Reading a nanobody interface with a small heat shock protein domain

A tyrosine sits on one strand of the target, an SHSP domain-containing protein from asterids, and offers a binder both its aromatic side chain and its backbone. The nanobody variants below address the surface around it. All structures and outcomes are computed rather than measured, with each edit judged by how a prediction model rates the interface.

Target sequence: MMNPFQISGPGGAYEAKNIEEGMHVRMEMPGIDKEDVKVLISYGTIIIKGEGKKESTYEDSGRTYSANIEICSNSYEAQSMEANMKNGVLRMLIPKSKTPQKVTGSNYEIKVK

Starting nanobody: QVQLQESGGGLVQPGGSLRLSCAASGFTVSNYMMSWVRQAPGEGREWVSDILPAYDVRFYADSVKGRFTIARDNVKNTLYLLMDSLKSDDTAVYYCARRRGFSGGTSWSDFDHWGQGTQVTVSS

Backbone model:
């Protein structure tokens, strides 16, 4: 079964929508536990990686998922986002920016709860 | 009545740049999640990028992040793909497409309208 994101895009289905609080993103990452997902902010880009363990002796590698979300710092405050992982589903809430000026930070990691 | 028409493809050297355009009619581009998808010779389709309605939030495939930029001009009702640092692996027909919803789902049936495509060739 072909996933349109299987080559180099997001490694699974996602839903993204603007809501009153900001932007909500739901990304499916079947087989990935909370400790195997990383969410990083790099120069205005949210980089999501999930790397699972090998699931059977018949497989050469674990599952991998990735996504790259470029956001406008004038609209969103990515460093304040909340991320949680439950049942192989990563949910992120990226709040609206109150008074955006410029991106002054560097790379940092968002704690996935 | 919905139409999408791509332009701006061509032959370019590795390291070069191109801007693809997708003129839309019959709907307002900023009300939809819009996408670029490419298909290299002899291969299946590969999703490249999405841009969300209303706010300029953009999703990129790993193969193009940091090199490609999806953009939209709401006055001209036009979607763009700005391609920098082009590589031979970027050679493909590039399509703009409209998603029927707000999901970046796993099926090509998630798209309800496609353009005709524009050829990009990167040759050394």
């Amino acid at each position: 079964m072909m996933n349109p994101f299987q080559i180099s895009g997001p490694g699974g289905a996602y839903e993204a929508k603007n809501i009153e609080e900001g932007m909500h993103v739901r990304m499916e990452m079947p087989g990935i536990d909370k400790e195997d997902v990383k969410v990083l902010i790099s120069y205005g880009t949210i980089i999501i990686k999930g790397e699972g363990k090998k699931e059977s002796t018949y497989e050469d590698s674990g599952r991998t998922y990735s996504a790259n979300i470029e956001i406008c710092s004038n609209s969103y405050e990515a460093q304040s986002m909340e991320a949680n992982m439950k049942n192989g589903v990563l949910r992120m809430l990226i709040p609206k920016s109150k008074t955006p000026q410029k991106v002054t930070g560097s790379n940092y990691e968002i704690k996935v709860k | 009545q919905v139409q999408l028409q791509e332009s701006g493809g061509g032959l370019v050297q590795p390291g070069g740049s191109l801007r693809l355009s997708c003129a839309a009619s019959g709907f307002t581009v900023s009300n939809y999640m819009m996408s670029w998808v490419r298909q290299a010779p002899g291969e299946g389709r590969e999703w490249v990028s999405d841009i969300l309605p209303a706010y300029d939030v953009r999703f990129y495939a790993d193969s193009v992040k940091g090199r490609f930029t999806i953009a939209r001009d709401n006055v001209k009702n036009t979607l763009y793909l700005l391609m920098d640092s082009l590589k031979s692996d970027d050679t493909a027909v590039y399509y703009c497409a409209r998603r029927r919803g707000f999901s970046g789902g796993t099926s090509w049936s998630d798209f309800d309208h496609w353009g005709q495509g524009t050829q990009v060739t990167v040759s050394s």

Numbering runs sequentially along each chain, with no antibody scheme. At the start, the binder's CDR2 and adjoining framework lie along target Asn68 to Ile71, while CDR3 pairs with the backbone of that tyrosine, Tyr14, and of target Ala16.

What happens when CDR2 takes arginine 58 to tyrosine and phenylalanine 59 to asparagine? The variant ranks far lower than the start. Binder Arg58 forms a salt bridge with target Glu70, and Phe59 rests against target Tyr14, Ala16 and Ile69. The variant has no reliable pose, and losing either the charge or the hydrophobic ring could be responsible.

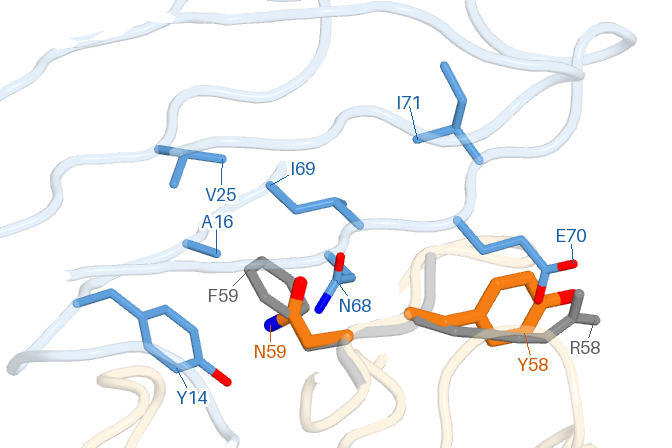
Arginine 58 to tyrosine and phenylalanine 59 to asparagine, overlaid on the earlier pose, with old side chains gray, new ones orange and target residues, including Tyr14 and Glu70, blue. Each close-up shows one of several predicted models, with close polar atoms joined by dashes; the text counts only contacts that most of the models share.

How about methionine 33 to glutamate in CDR1, with serine 103 to glycine in CDR3? Predicted affinity is much lower. Both original residues only graze the strand around target Tyr14, and the variant cannot be placed confidently, so the contacts leave the drop unexplained.

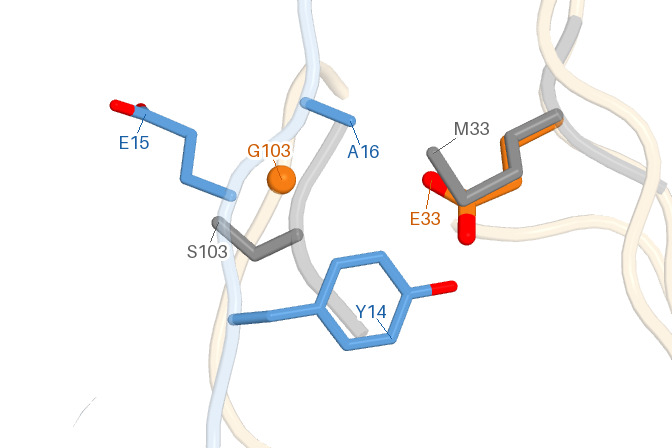
Methionine 33 to glutamate and serine 103 to glycine, overlaid near target Tyr14, Glu15 and Ala16.

What does arginine 58 to aspartate do alone? It ranks far lower. No dependable pose emerges, but an acid facing target Glu70 would trade a salt bridge for repulsion, which suggests that the arginine's charge and reach matter.

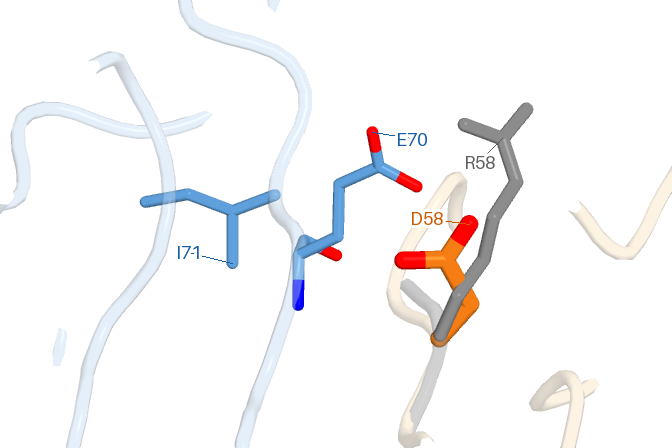
Arginine 58 to aspartate, overlaid beside target Glu70 and Ile71.

What follows from leucine 52 to alanine in CDR2, plus serine 103 to threonine? Predicted affinity falls, and the pose is uncertain. Binder Leu52 lies against target Ala16, which a shorter side chain may fail to reach, although the threonine could also contribute.

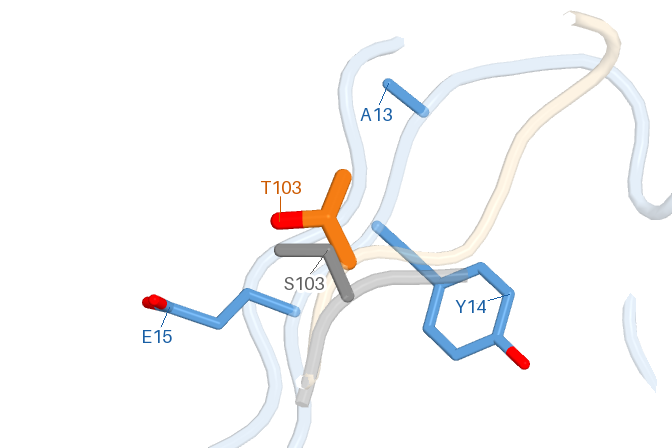
Serine 103 to threonine beside target Ala13, Tyr14 and Glu15.

How do tyrosine 55 to valine in CDR2 and threonine 106 to isoleucine in CDR3 fare? Together they rank far lower. Binder Tyr55 leans on target Asn18 and Tyr76, while Thr106 only brushes target Met2, Gly12 and Ala13. Both edits swap a hydroxyl-bearing side chain for a branched hydrocarbon, but no trustworthy pose shows which matters more.

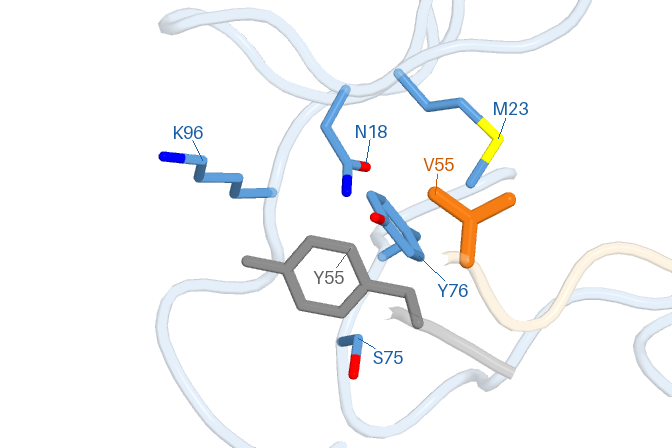
Tyrosine 55 to valine near target Asn18 and Tyr76.

And tyrosine 55 to tryptophan with glycine 104 to tryptophan? This pair also ranks far lower, with no settled pose. Binder Gly104 makes a backbone hydrogen bond with target Tyr14. A bulky ring there may disturb the pairing, though the larger ring at position 55 could be a problem too.

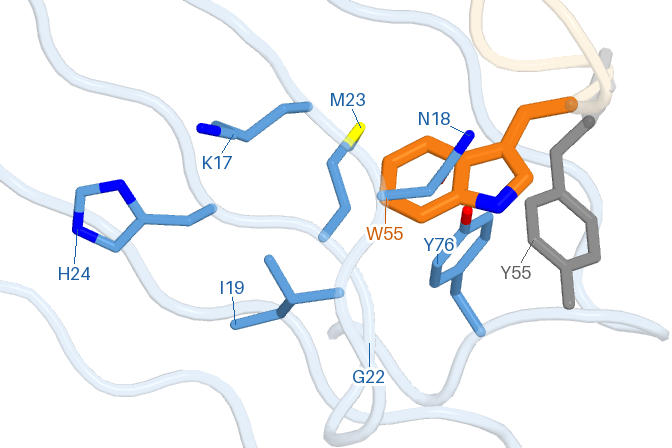
Tyrosine 55 to tryptophan, overlaid near target Asn18, Met23 and Tyr76.

What if CDR3 takes serine 103 to aspartate and threonine 106 to leucine? Predicted affinity is lower. The edits add a charge and a larger hydrophobic group where the binder had only glancing contacts. With the new pose unresolved, the cause stays open.

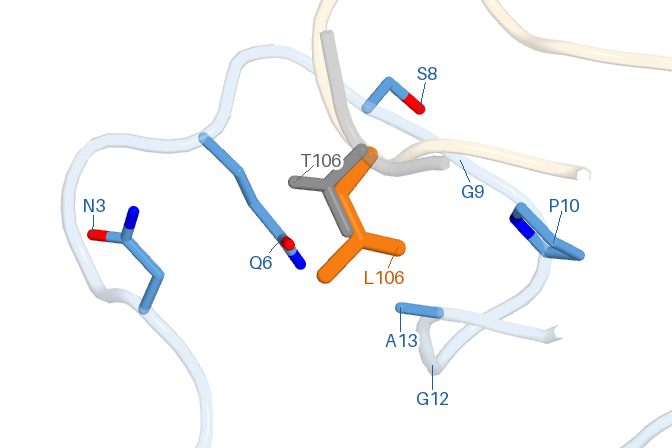
Threonine 106 to leucine near target Gly12 and Ala13.

Where does threonine 106 to leucine land when paired with aspartate 50 to tyrosine? It ranks far below the start, again without a reliable pose. Binder Asp50, in CDR2, hydrogen bonds to target Tyr14. A large ring might break that bond and crowd its partner, but this variant does not isolate the effect.

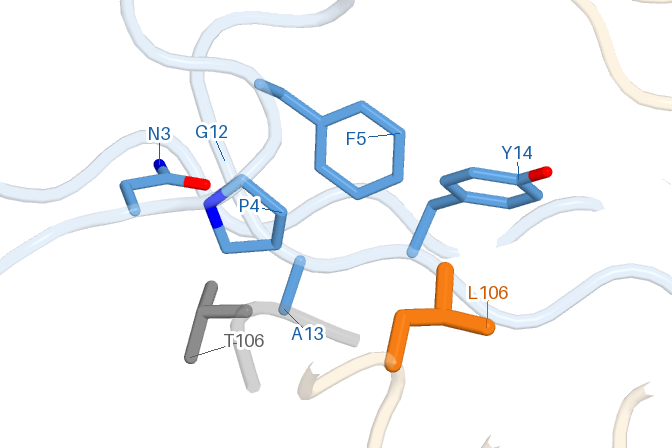
Threonine 106 to leucine, overlaid near target Gly12, Ala13 and Tyr14.

What comes of arginine 58 to alanine and arginine 99 to serine? Predicted affinity drops sharply, and the binder's placement is unclear. Binder Arg99, in CDR3, has no lasting target contact, whereas alanine at 58 cannot form the salt bridge to target Glu70. That loss fits all three replacements of Arg58, though an indirect role for Arg99 remains possible.

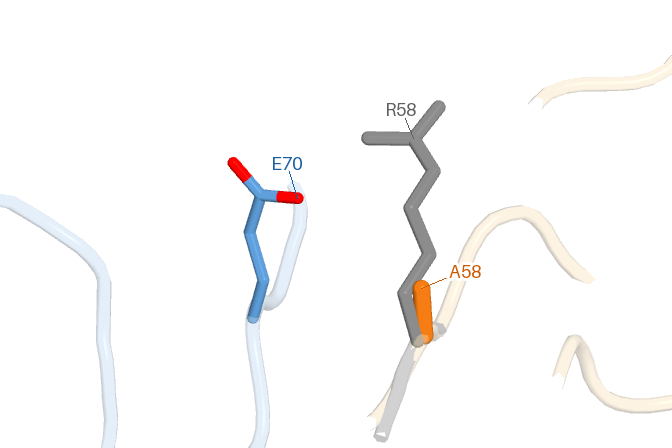
Arginine 58 to alanine, overlaid beside target Glu70.

What about threonine 106 to valine by itself? The variant ranks lower and has no firm pose. Valine has nearly threonine's shape, with a methyl replacing the hydroxyl, so the hydroxyl appears useful. The faint starting contacts do not show why.

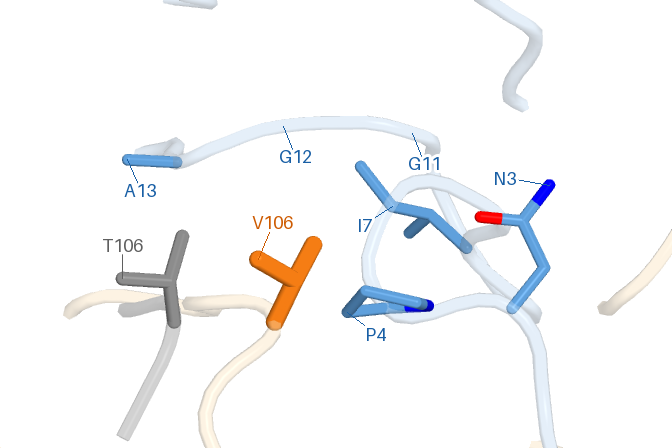
Threonine 106 to valine near target Gly11, Gly12 and Ala13.

How does CDR2 respond to alanine 54 to lysine and tyrosine 55 to proline? This variant ranks higher and becomes the running best, carrying both edits forward. Binder Lys54 skims target Asn18 as alanine did, and Pro55 keeps the tyrosine's contacts with target Asn18 and Tyr76. Proline may steady the loop by restricting its backbone, but the contacts are too similar to credit either edit.

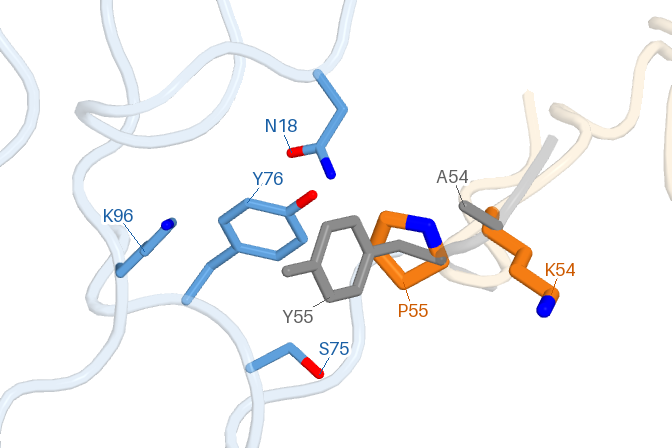
Alanine 54 to lysine and tyrosine 55 to proline near target Asn18, Ser75 and Tyr76.

What does phenylalanine 102 to tyrosine do in CDR3? Predicted affinity is higher, and the edit joins the running best. The backbone hydrogen bond with target Ala16 remains, and the residue now also lies against target Lys17. A ring with a polar tip plausibly suits lysine's long, charged side chain.

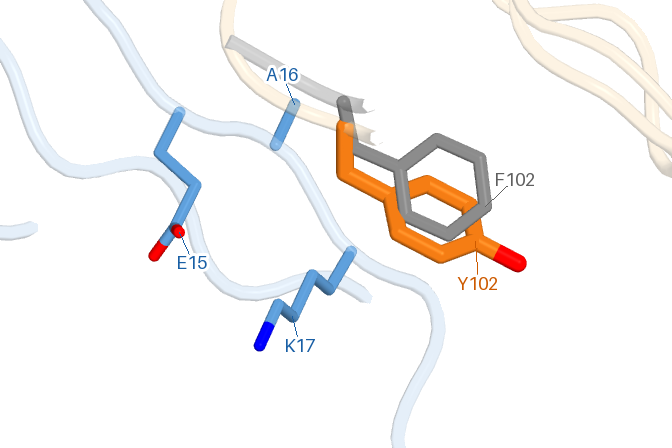
Phenylalanine 102 to tyrosine beside target Glu15, Ala16 and Lys17.

And leucine 52 to glycine? It ranks far lower than the running best. The leucine's contact with target Ala16 disappears, and although binder Met33 now meets target Tyr14 and binder Trp47 meets target Gly9, these apparently do not compensate. Like the earlier alanine variant, this suggests that position 52 needs hydrophobic bulk.

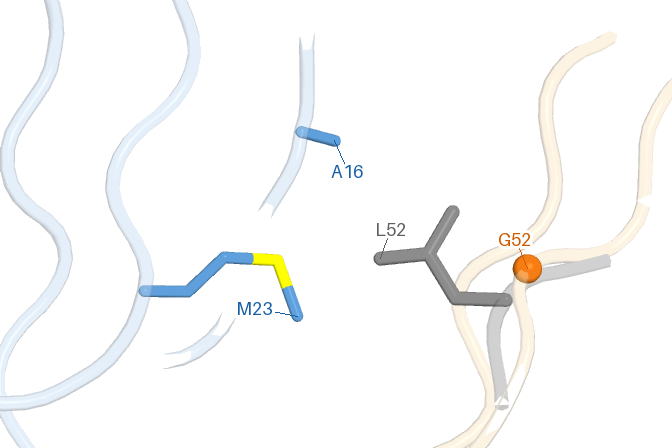
Leucine 52 to glycine near target Ala16 and Met23.

What happens with lysine 54 to threonine and, in CDR3, serine 107 to asparagine? The pair ranks higher, and both edits enter the running best. Binder Ser107 had no stable contact, but Asn107 sits against target Ala13 and hydrogen bonds to the backbone of target Tyr14. Binder Thr106 also gains a bond to the backbone of target Gly12. Binder Thr54 only grazes target Asn18, where Lys54 makes a backbone hydrogen bond in this comparison. The added CDR3 bonds are a plausible explanation, though neither edit is tested alone.

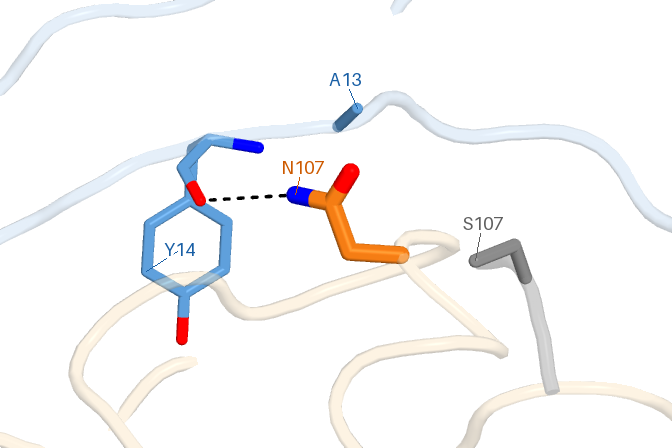
Serine 107 to asparagine beside target Ala13 and Tyr14, with the old binder laid onto the new pose.

How does threonine 106 to tyrosine fare alongside asparagine 107 to serine? Predicted affinity is lower. Binder Tyr106 touches target Ile7, Gly11 and Gly12 and keeps the backbone pairing with Gly12, but loses threonine's side-chain bonds to the backbone of target Gly12 and Ala13. Binder Ser107 gives up the bond to target Tyr14. The added packing seems not to repay those losses, even with a new hydrogen bond from binder Lys65 to target Asn68.

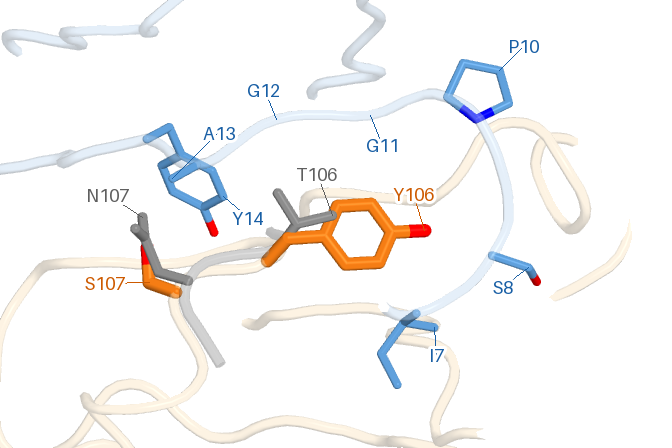
Threonine 106 to tyrosine and asparagine 107 to serine near target Ile7, Gly12, Ala13 and Tyr14.

What about leucine 52 to serine with threonine 106 to leucine? The variant ranks far lower. Binder Leu52 lightly touches target Tyr14, Ala16 and Met23 in the running best, and serine grazes only Met23. Binder Leu106 reaches target Ile7 but loses the bonds to Gly12 and Ala13. Packing also fades between binder Pro55 and target Ser75, binder Phe59 and target Val25, and binder Asn107 and target Ala13, suggesting that the pair loosens the wider interface.

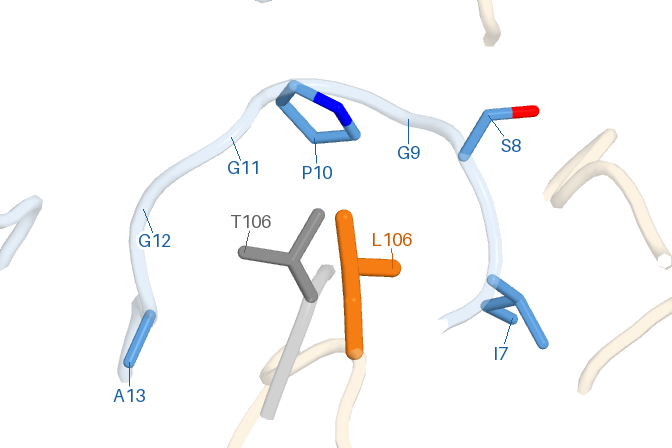
Threonine 106 to leucine near target Ile7, Gly12 and Ala13.

The best design overall ranks far higher than the start. Its net edits are alanine 54 to threonine, tyrosine 55 to proline, phenylalanine 102 to tyrosine and serine 107 to asparagine, and its interface is predicted with confidence.

Final nanobody: QVQLQESGGGLVQPGGSLRLSCAASGFTVSNYMMSWVRQAPGEGREWVSDILPTPDVRFYADSVKGRFTIARDNVKNTLYLLMDSLKSDDTAVYYCARRRGYSGGTNWSDFDHWGQGTQVTVSS

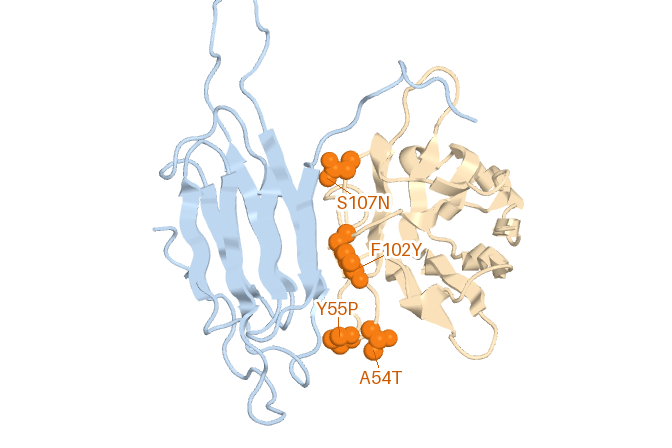
The final complex, with the target pale blue, the binder pale orange and side chains that differ from the start as orange spheres.

The predictions favor a binder that pairs with two stretches of target backbone. Along target Asn68 to Glu70, binder Arg58 and Tyr60 supply the pairing, with the arginine's positive charge meeting Glu70 and binder Asp62 bridging to target Lys49. Nearby, the favored binder keeps hydrophobic side chains at Leu52, Val57 and Phe59, a proline at 55 against target Tyr76, and Asp50 as a hydrogen bond partner for target Tyr14.

Along target Gly12 to Lys17, the predictions favor tyrosine at binder position 102, glycine at 104, and the compact polar Thr106 and Asn107, whose side chains bond to the target backbone. They argue against reversing the charge at 58, shrinking Leu52 or trading the hydroxyl of Thr106 for a hydrophobic group. Large rings at 50 and 104 also look unfavorable, though that evidence comes only from paired edits.